# A helical minibinder against a Janthinobacterium DUF1254 protein

The starting design is a 78-residue minibinder that lays two helices across the strands of its target, a DUF1254 domain-containing protein from Janthinobacterium.

Target sequence: MNHRHRILCLLATLTSMDAAAWSRMAEAEISSFKGIPCFTISKKEERRNGTPMLGALMVYDISIKPPVEVWSFILPGATTLPMHAKTCYLYGQVPAGAESTAVTMLKTDRMYSVFLNGRPDDPSDSTYGYKGKFCLVTTANSGQQVIPIKRDMRAWIDEVCPANIQAQKGQ

Starting design: SRRRREAMRELRREIRGLNEDLARALRALRAVEARLIKDDSSEIVAELQAIFDAIREILVERDAAKAALEVLEAQERR

This is the structural model for those sequences.
Amino acid sequence: MNHRHRILCLLATLTSMDAAAWSRMAEAEISSFKGIPCFTISKKEERRNGTPMLGALMVYDISIKPPVEVWSFILPGATTLPMHAKTCYLYGQVPAGAESTAVTMLKTDRMYSVFLNGRPDDPSDSTYGYKGKFCLVTTANSGQQVIPIKRDMRAWIDEVCPANIQAQKGQ
Amino acid sequence: SRRRREAMRELRREIRGLNEDLARALRALRAVEARLIKDDSSEIVAELQAIFDAIREILVERDAAKAALEVLEAQERR
């Protein structure tokens, strides 16, 4: 009874979304902190409208069909965290109070997608999330580096890590 | 104490039901995410957000039930 009522409430909330048919997906910013992916928003997105507020974060291995979740966290209820271009959310670091999956070790020569489920606290803004893609490469010193895949790159469409990622990254 | 133990059984049942709902919502989320990887349409984004909102409410209900159960369990140990 109660979970079927919640399913019906989910469907009812979907009908209210017709009024927000202009929903927008922005691009996430991805950086490397000691070889670990770190996720945030651009300065442009930070300055757009209001303060972007994060409710959930998900990372998928998109080299596998269908994509496989490698880590996520979700904040309960209305709890959200601010996003700033100068800070980021480190892969595997779970915020206090969040529900999280186990953290899977990331592998080189795989493409991952990140989704920041968040939006500006300005109700007039149509942004509903921030999406990014990245690869990991082994460096000359046997370390790891994160290669962000930008939305205008061919690799974004092909979902294949570039053959010479280090040449693209470093220079 | 009989009434307390019955309340504890009801809370455990509720938590199990909420965990089942969460598993179903997470499966729905993963299906939408597979579509989202190649398609950022407003309809897919809105569907994703609705599923997230449902999951976040399930977590609130489950956390409340777990907190209530913890209180009753502590009382039962006394």
């Amino acid at each position: 009874m109660n979970h079927r009522h919640r399913i019906l409430c989910l469907l009812a909330t979907l009908t209210s979304m017709d009024a927000a048919a202009w929903s927008r997906m922005a691009e996430a910013e991805i950086s490397s902190f000691k070889g670990i992916p770190c996720f945030t928003i651009s300065k442009k997105e930070e300055r757009r409208n209001g303060t972007p507020m994060l409710g959930a974060l998900m990372v998928y291995d998109i080299s596998i069909k269908p994509p496989v979740e490698v880590w996520s966290f979700i904040l309960p209820g209305a709890t959200t965290l601010p996003m700033h271009a100068k800070t980021c959310y480190l892969y595997g670091q779970v915020p206090a109070g969040a529900e999280s999956t186990a953290v899977t070790m990331l592998k080189t020569d795989r493409m991952y997608s990140v989704f920041l489920n968040g939006r500006p606290d300005d109700p007039s803004d149509s942004t509903y999330g921030y999406k990014g893609k990245f690869c990991l490469v082994t460096t000359a010193n046997s370390g790891q580096q994160v290669i962000p895949i930008k939305r205008d790159m061919r690799a974004w469409i092909d979902e294949v890590c570039p053959a010479n990622i280090q040449a693209q990254k470093g220079q | 104490s009989r009434r307390r133990r019955e309340a504890m059984r009801e809370l455990r049942r509720e938590i199990r039901g909420l965990n089942e709902d969460l598993a179903r919502a997470l499966r729905a989320l993963r299906a939408v995410e597979a579509r989202l990887i190649k398609d950022d349409s407003s309809e897919i984004v809105a569907e994703l957000q609705a599923i997230f909102d449902a999951i976040r409410e399930i977590l609130v209900e489950r956390d409340a039930a777990k907190a209530a159960l913890e209180v009753l369990e502590a009382q039962e140990r006394r």

Helix 1 covers target Met58, Tyr60 and Phe115 and reaches the loop residues Ile62 and Pro67. Helix 2 runs from target Ser23 and Tyr128, past Asn117 and Ile74, to Pro76 and Glu99. Every structure and binding outcome here is computed, and none is measured.

Each step changes one binder residue in the baseline, the best design so far.

## The end of helix 1 and the first half of helix 2

What does p.Ile37Lys do? Binder Ile37 rests against target Ile62 and Pro67, and its backbone hydrogen-bonds to target Lys131. Predicted affinity falls, so isoleucine stays. The variant cannot be placed reliably, but a charged tip probably suits these nonpolar loop residues poorly.

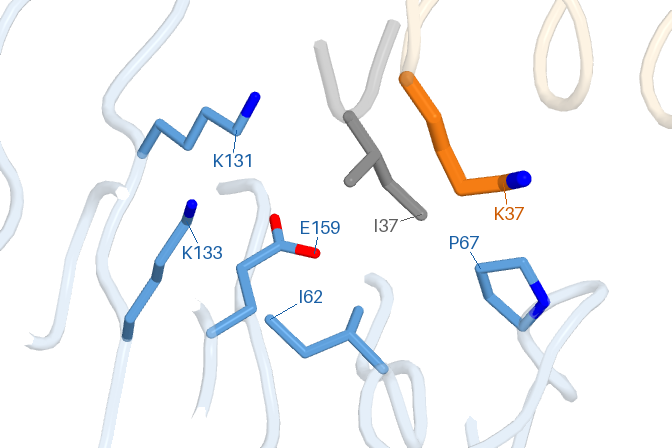
The p.Ile37Lys site, with the old side chain gray, the new one orange, and target Ile62, Pro67 and Lys131 blue. Each close-up shows one of several predicted models, with close polar atoms joined by dashes; the text follows the consensus of the predictions, so the two can differ.

How does p.Gln49Met fare, given that binder Gln49 lies against target Tyr128? It is expected to reduce affinity and is dropped. With no dependable model of the complex, one can only infer that glutamine's polar amide offers something that the similarly long methionine lacks.

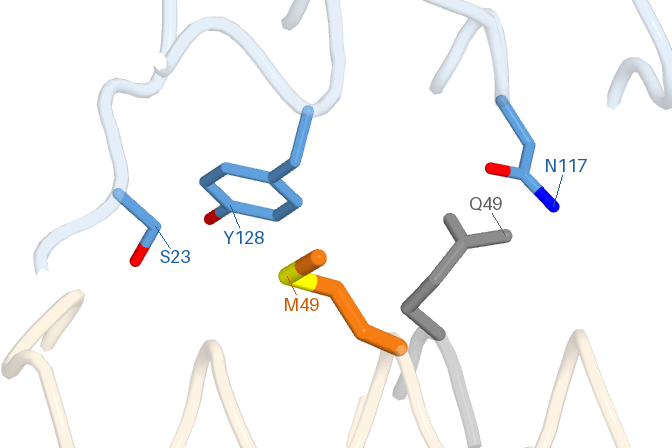
The p.Gln49Met site with target Ser23, Asn117 and Tyr128.

What follows from p.Phe52Pro, where the binder's ring meets target Ala56, Ile74 and Asn117? Predicted affinity declines, and the baseline holds. The new contacts are uncertain. Proline lacks the backbone NH that a helix uses for hydrogen bonding, so it may distort helix 2 while also covering less surface.

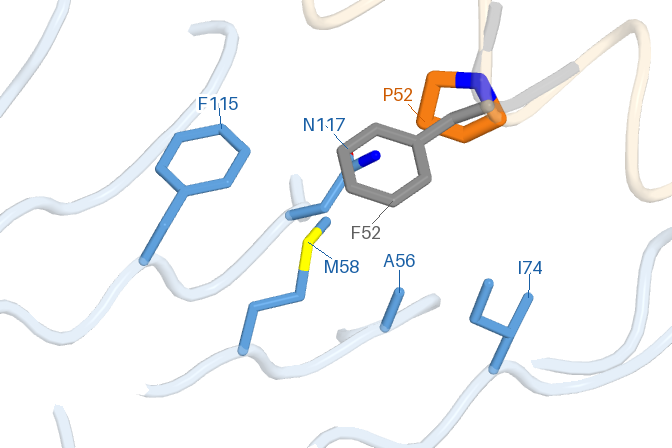
The p.Phe52Pro variant laid onto the earlier pose, near target Ala56, Ile74 and Asn117.

And p.Phe52Leu, which replaces the same ring beside target Ala56, Ile74 and Asn117? Predicted affinity rises sharply, and this becomes the baseline. Leu52 contacts target Met58, Ile74 and Asn117, while binder Arg56 gains contact with target Pro76. A smaller hydrophobic residue that favors a helix probably lets helix 2 settle more comfortably on the strands.

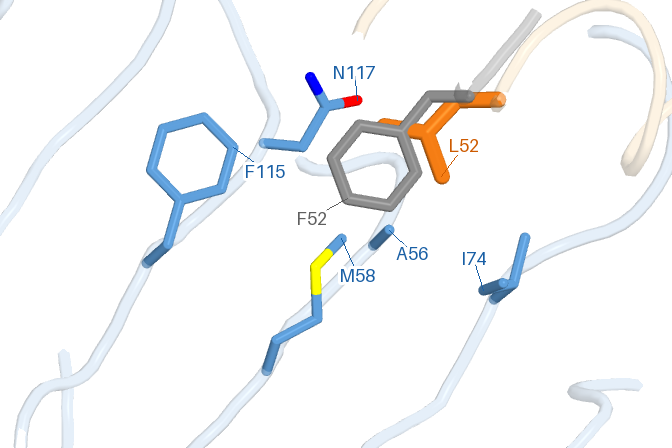
The p.Phe52Leu site among target Ala56, Met58, Ile74 and Asn117.

## Around target Met58, Ile74 and the Pro76 loop

Does shape matter in p.Leu29Ile, where binder Leu29 on helix 1 leans on target Met58? The change is expected to reduce affinity, so leucine remains. Ile29 only grazes the methionine, suggesting that branching nearer the backbone puts the same bulk in a less useful place.

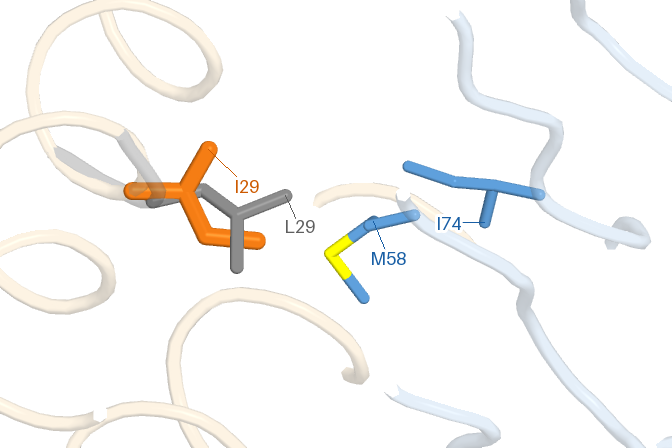
The p.Leu29Ile site beside target Met58 and Ile74.

What happens with p.Leu59Gly? Binder Leu59, on helix 2, sits against target Ile74, Pro76 and Glu99. Predicted affinity falls steeply, and the change is set aside. No trustworthy arrangement emerges, but glycine presumably both removes hydrophobic cover and loosens the helix.

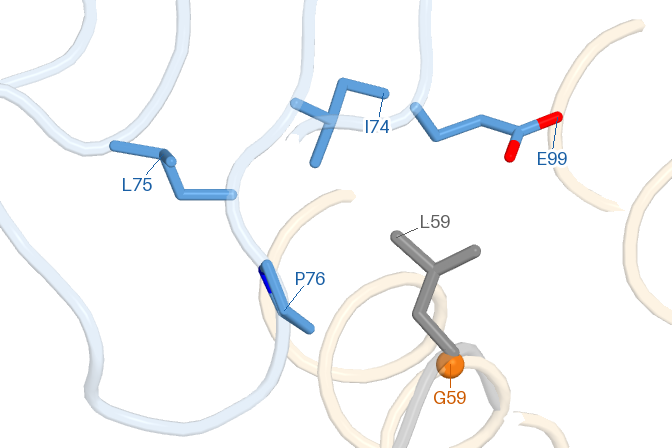
The p.Leu59Gly variant laid onto the earlier pose, with target Ile74, Pro76 and Glu99.

How does the design respond to p.Arg56Ser? Binder Arg56 lies along target Pro76 and Gly77 and hydrogen-bonds to the backbone of target Leu75, Gly77 and Thr79. Its own backbone also bonds to that glycine. A large loss of affinity is predicted, so arginine is retained. The variant's placement is unresolved, though serine is probably too short to reach across the loop.

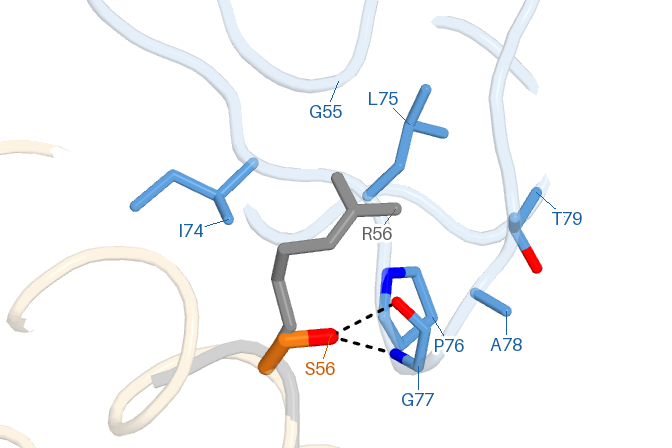
The p.Arg56Ser site with target Leu75, Pro76, Gly77 and Thr79.

What about p.Arg56Leu, replacing the same loop-bound arginine with a hydrophobic residue? This too is expected to reduce affinity greatly and is not kept. The model settles on no clear binding mode. Leucine has bulk but no side-chain hydrogen-bond donors, which suggests that nonpolar contact alone is insufficient here.

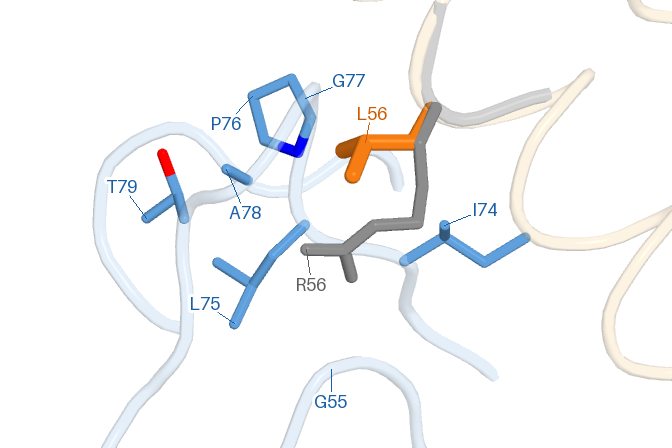
The p.Arg56Leu variant laid onto the earlier pose, beside target Ile74 through Thr79.

One turn along, binder Val60 touches target Pro76, so what does p.Val60Met bring? Predicted affinity is about the same, and valine stays. Met60 meets target Gly77 instead, perhaps trading one peripheral contact for another of similar value.

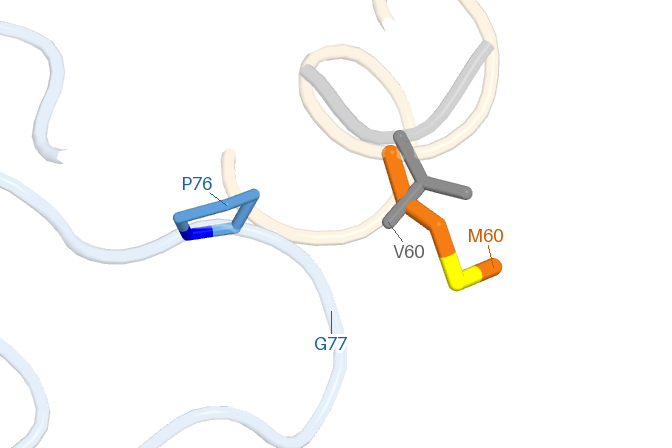
The p.Val60Met site next to target Pro76 and Gly77.

What comes of p.Arg56Asp, which reverses the charge of the binder residue bonded to target Leu75, Gly77 and Thr79? Predicted affinity drops far below the baseline, which stands. The contacts cannot be read with confidence. Aspartate is short and cannot donate side-chain hydrogen bonds to backbone carbonyls, so all three replacements point to a need for a long donor.

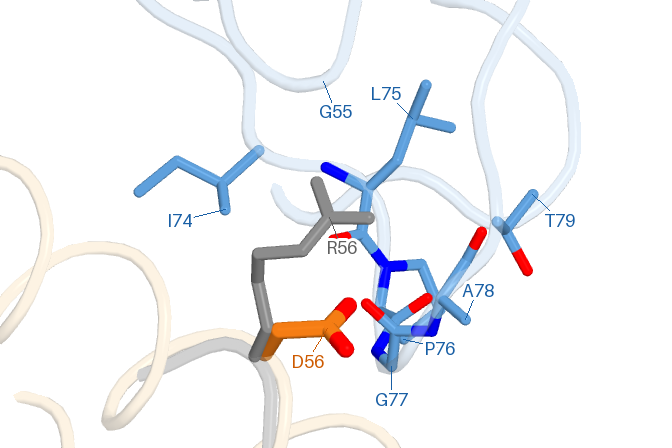
The p.Arg56Asp variant laid onto the earlier pose, with target Leu75, Gly77 and Thr79.

## Helix 1 over the target's strands

Where does p.Glu33His lead? In the baseline, binder Glu33 lies over target Met58 and Tyr60. The change is expected to enhance affinity greatly and is carried forward. His33 keeps both neighbors and adds target Phe115. A mostly neutral ring probably suits this aromatic, nonpolar patch better than a carboxylate, which is costly to remove from water.

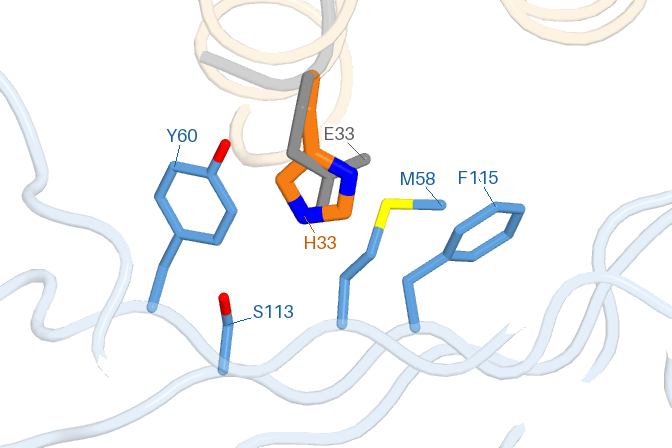
The p.Glu33His site with target Met58, Tyr60 and Phe115.

What is the effect of p.Leu26Arg, where binder Leu26 just brushes target Ile74? Predicted affinity rises, and Arg26 joins the baseline. It forms a salt bridge with target Glu69 and a hydrogen bond with target Ser72. Its length and charge seem to engage polar partners that leucine cannot use.

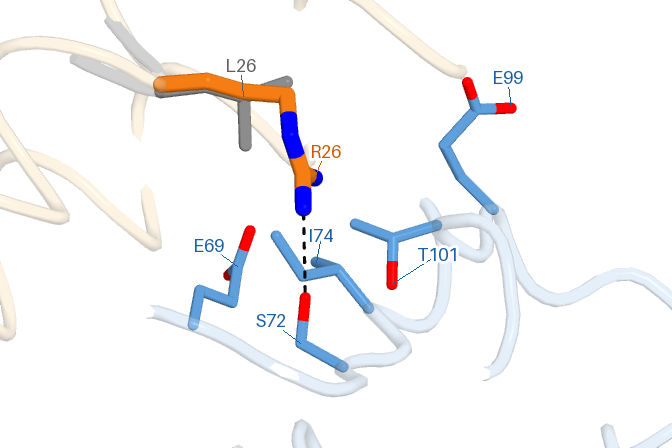
The p.Leu26Arg site with target Glu69, Ser72 and Ile74.

## Along the binding face of helix 2

How does p.Gln49Ser compare, now that binder Gln49 hydrogen-bonds to target Asn117? Expected affinity is lower, so glutamine is kept. Ser49 makes only faint contact with target Asn117 and Tyr128. Taken with the methionine step, this suggests that the position needs reach and polarity together.

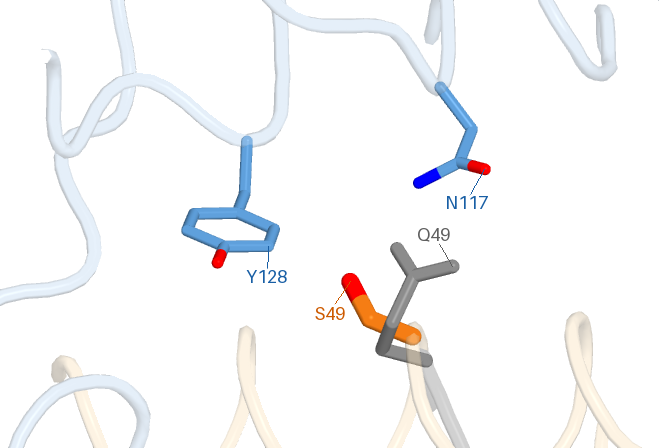
The p.Gln49Ser site near target Asn117 and Tyr128.

Does p.Val60Ala, trimming the binder side chain that meets target Pro76, make a difference? Predicted affinity holds roughly level, and the baseline is unchanged. Ala60 scarcely reaches target Pro76 and Gly77, and binder Arg56 loses its contact with that proline. These particular contacts appear to contribute little.

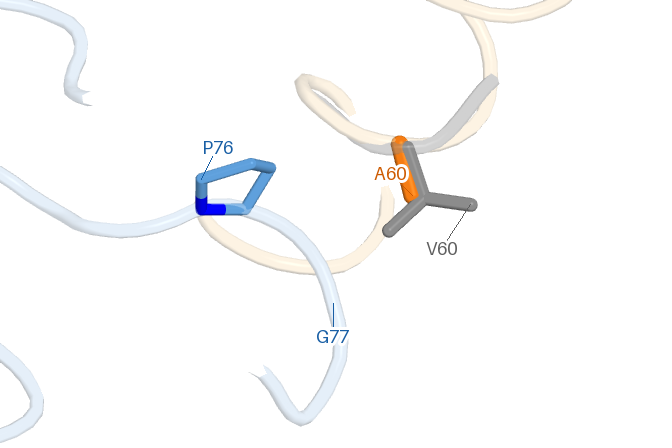
The p.Val60Ala site by target Pro76 and Gly77, with the old binder laid onto the new pose.

What results from p.Leu59His, at the binder leucine covering target Ile74, Pro76 and Glu99? It is expected to reduce affinity substantially, and leucine stays. His59 touches and hydrogen-bonds to the glutamate but gives up the isoleucine and proline. As with glycine, lost hydrophobic contact is the likely cost, and the new bond apparently cannot repay it.

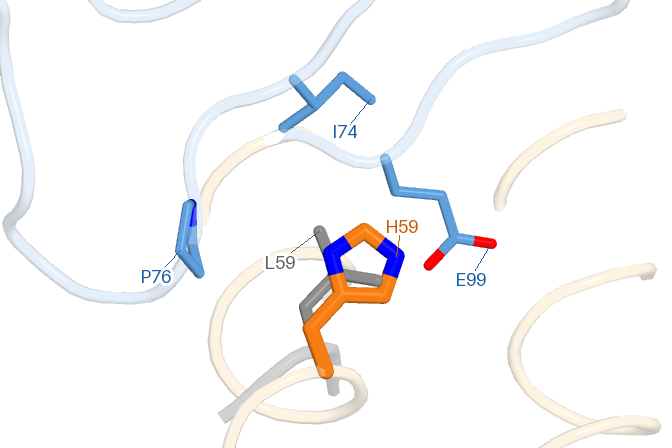
The p.Leu59His site with target Ile74, Pro76 and Glu99.

How does the same exchange play out in p.Leu48His, where binder Leu48 contacts target Phe115? Predicted affinity rises, and the change is adopted. His48 nestles against target Met58, Phe115 and Tyr128 and hydrogen-bonds to the tyrosine. Binder Gln49 shifts from target Asn117 to Tyr128, touching it and bonding to it through a backbone hydrogen bond. Binder Arg56 gains a hydrogen bond to target Asn117 and leaves target Ile74, while binder Leu29 loses target Met58. A ring that both fills space and hydrogen-bonds plausibly explains the gain, though the surrounding shifts may contribute.

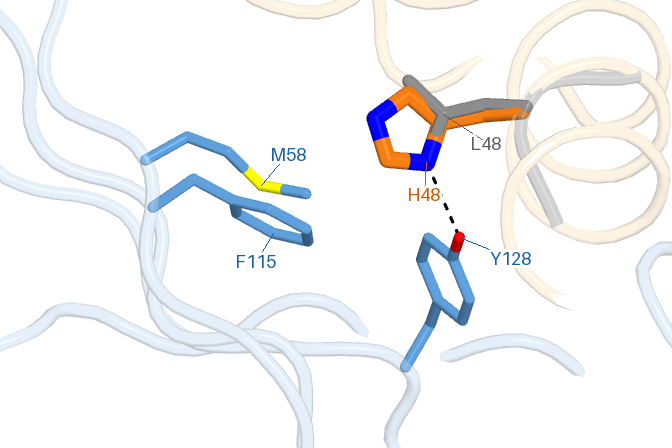
The p.Leu48His site among target Met58, Phe115 and Tyr128, with the old binder laid onto the new pose.

## The whole interface

The best design in the series combines p.Leu26Arg, p.Glu33His, p.Leu48His and p.Phe52Leu. Its predicted affinity is far above that of the start, and its interface is modelled with confidence.

Final design: SRRRREAMRELRREIRGLNEDLARARRALRAVHARLIKDDSSEIVAEHQAILDAIREILVERDAAKAALEVLEAQERR

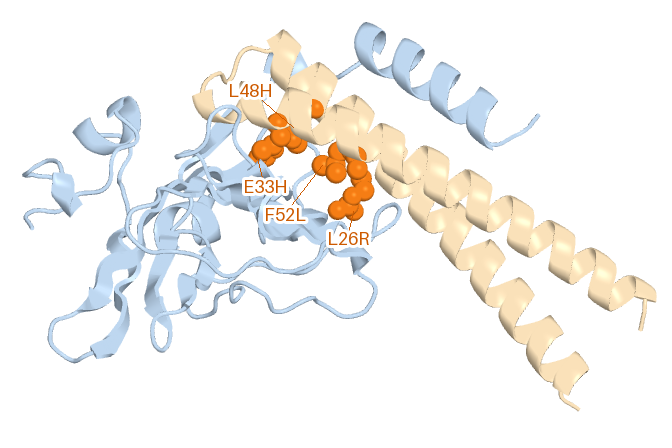
The final complex, with the target pale blue, the binder pale orange, and side chains that differ from the start as orange spheres.

Over the target patch of Met58, Tyr60, Phe115 and Tyr128, the predictions favor compact, polar rings, namely histidines at binder positions 33 and 48. Around target Ile74 they favor leucines at binder positions 52 and 59. The local surface matters, since exchanging leucine for histidine raises predicted affinity at 48 and sharply lowers it at 59.

Long polar side chains are preferred elsewhere on the binder: Arg56 by the target's Gly77 loop, and Gln49 by target Tyr128. Binder Arg26 is also favored, although its bonds to target Glu69 and Ser72 are not evident in the final model, leaving its role less certain. Binder Ile37 and Leu29 outperform the alternatives tried, while position 60 tolerates both a larger and a smaller nonpolar residue.

On the binder, the predictions argue against proline at 52, glycine or histidine at 59, lysine at 37, glutamate at 33 and isoleucine at 29, and against giving up either reach or hydrogen bonding at 49 and 56.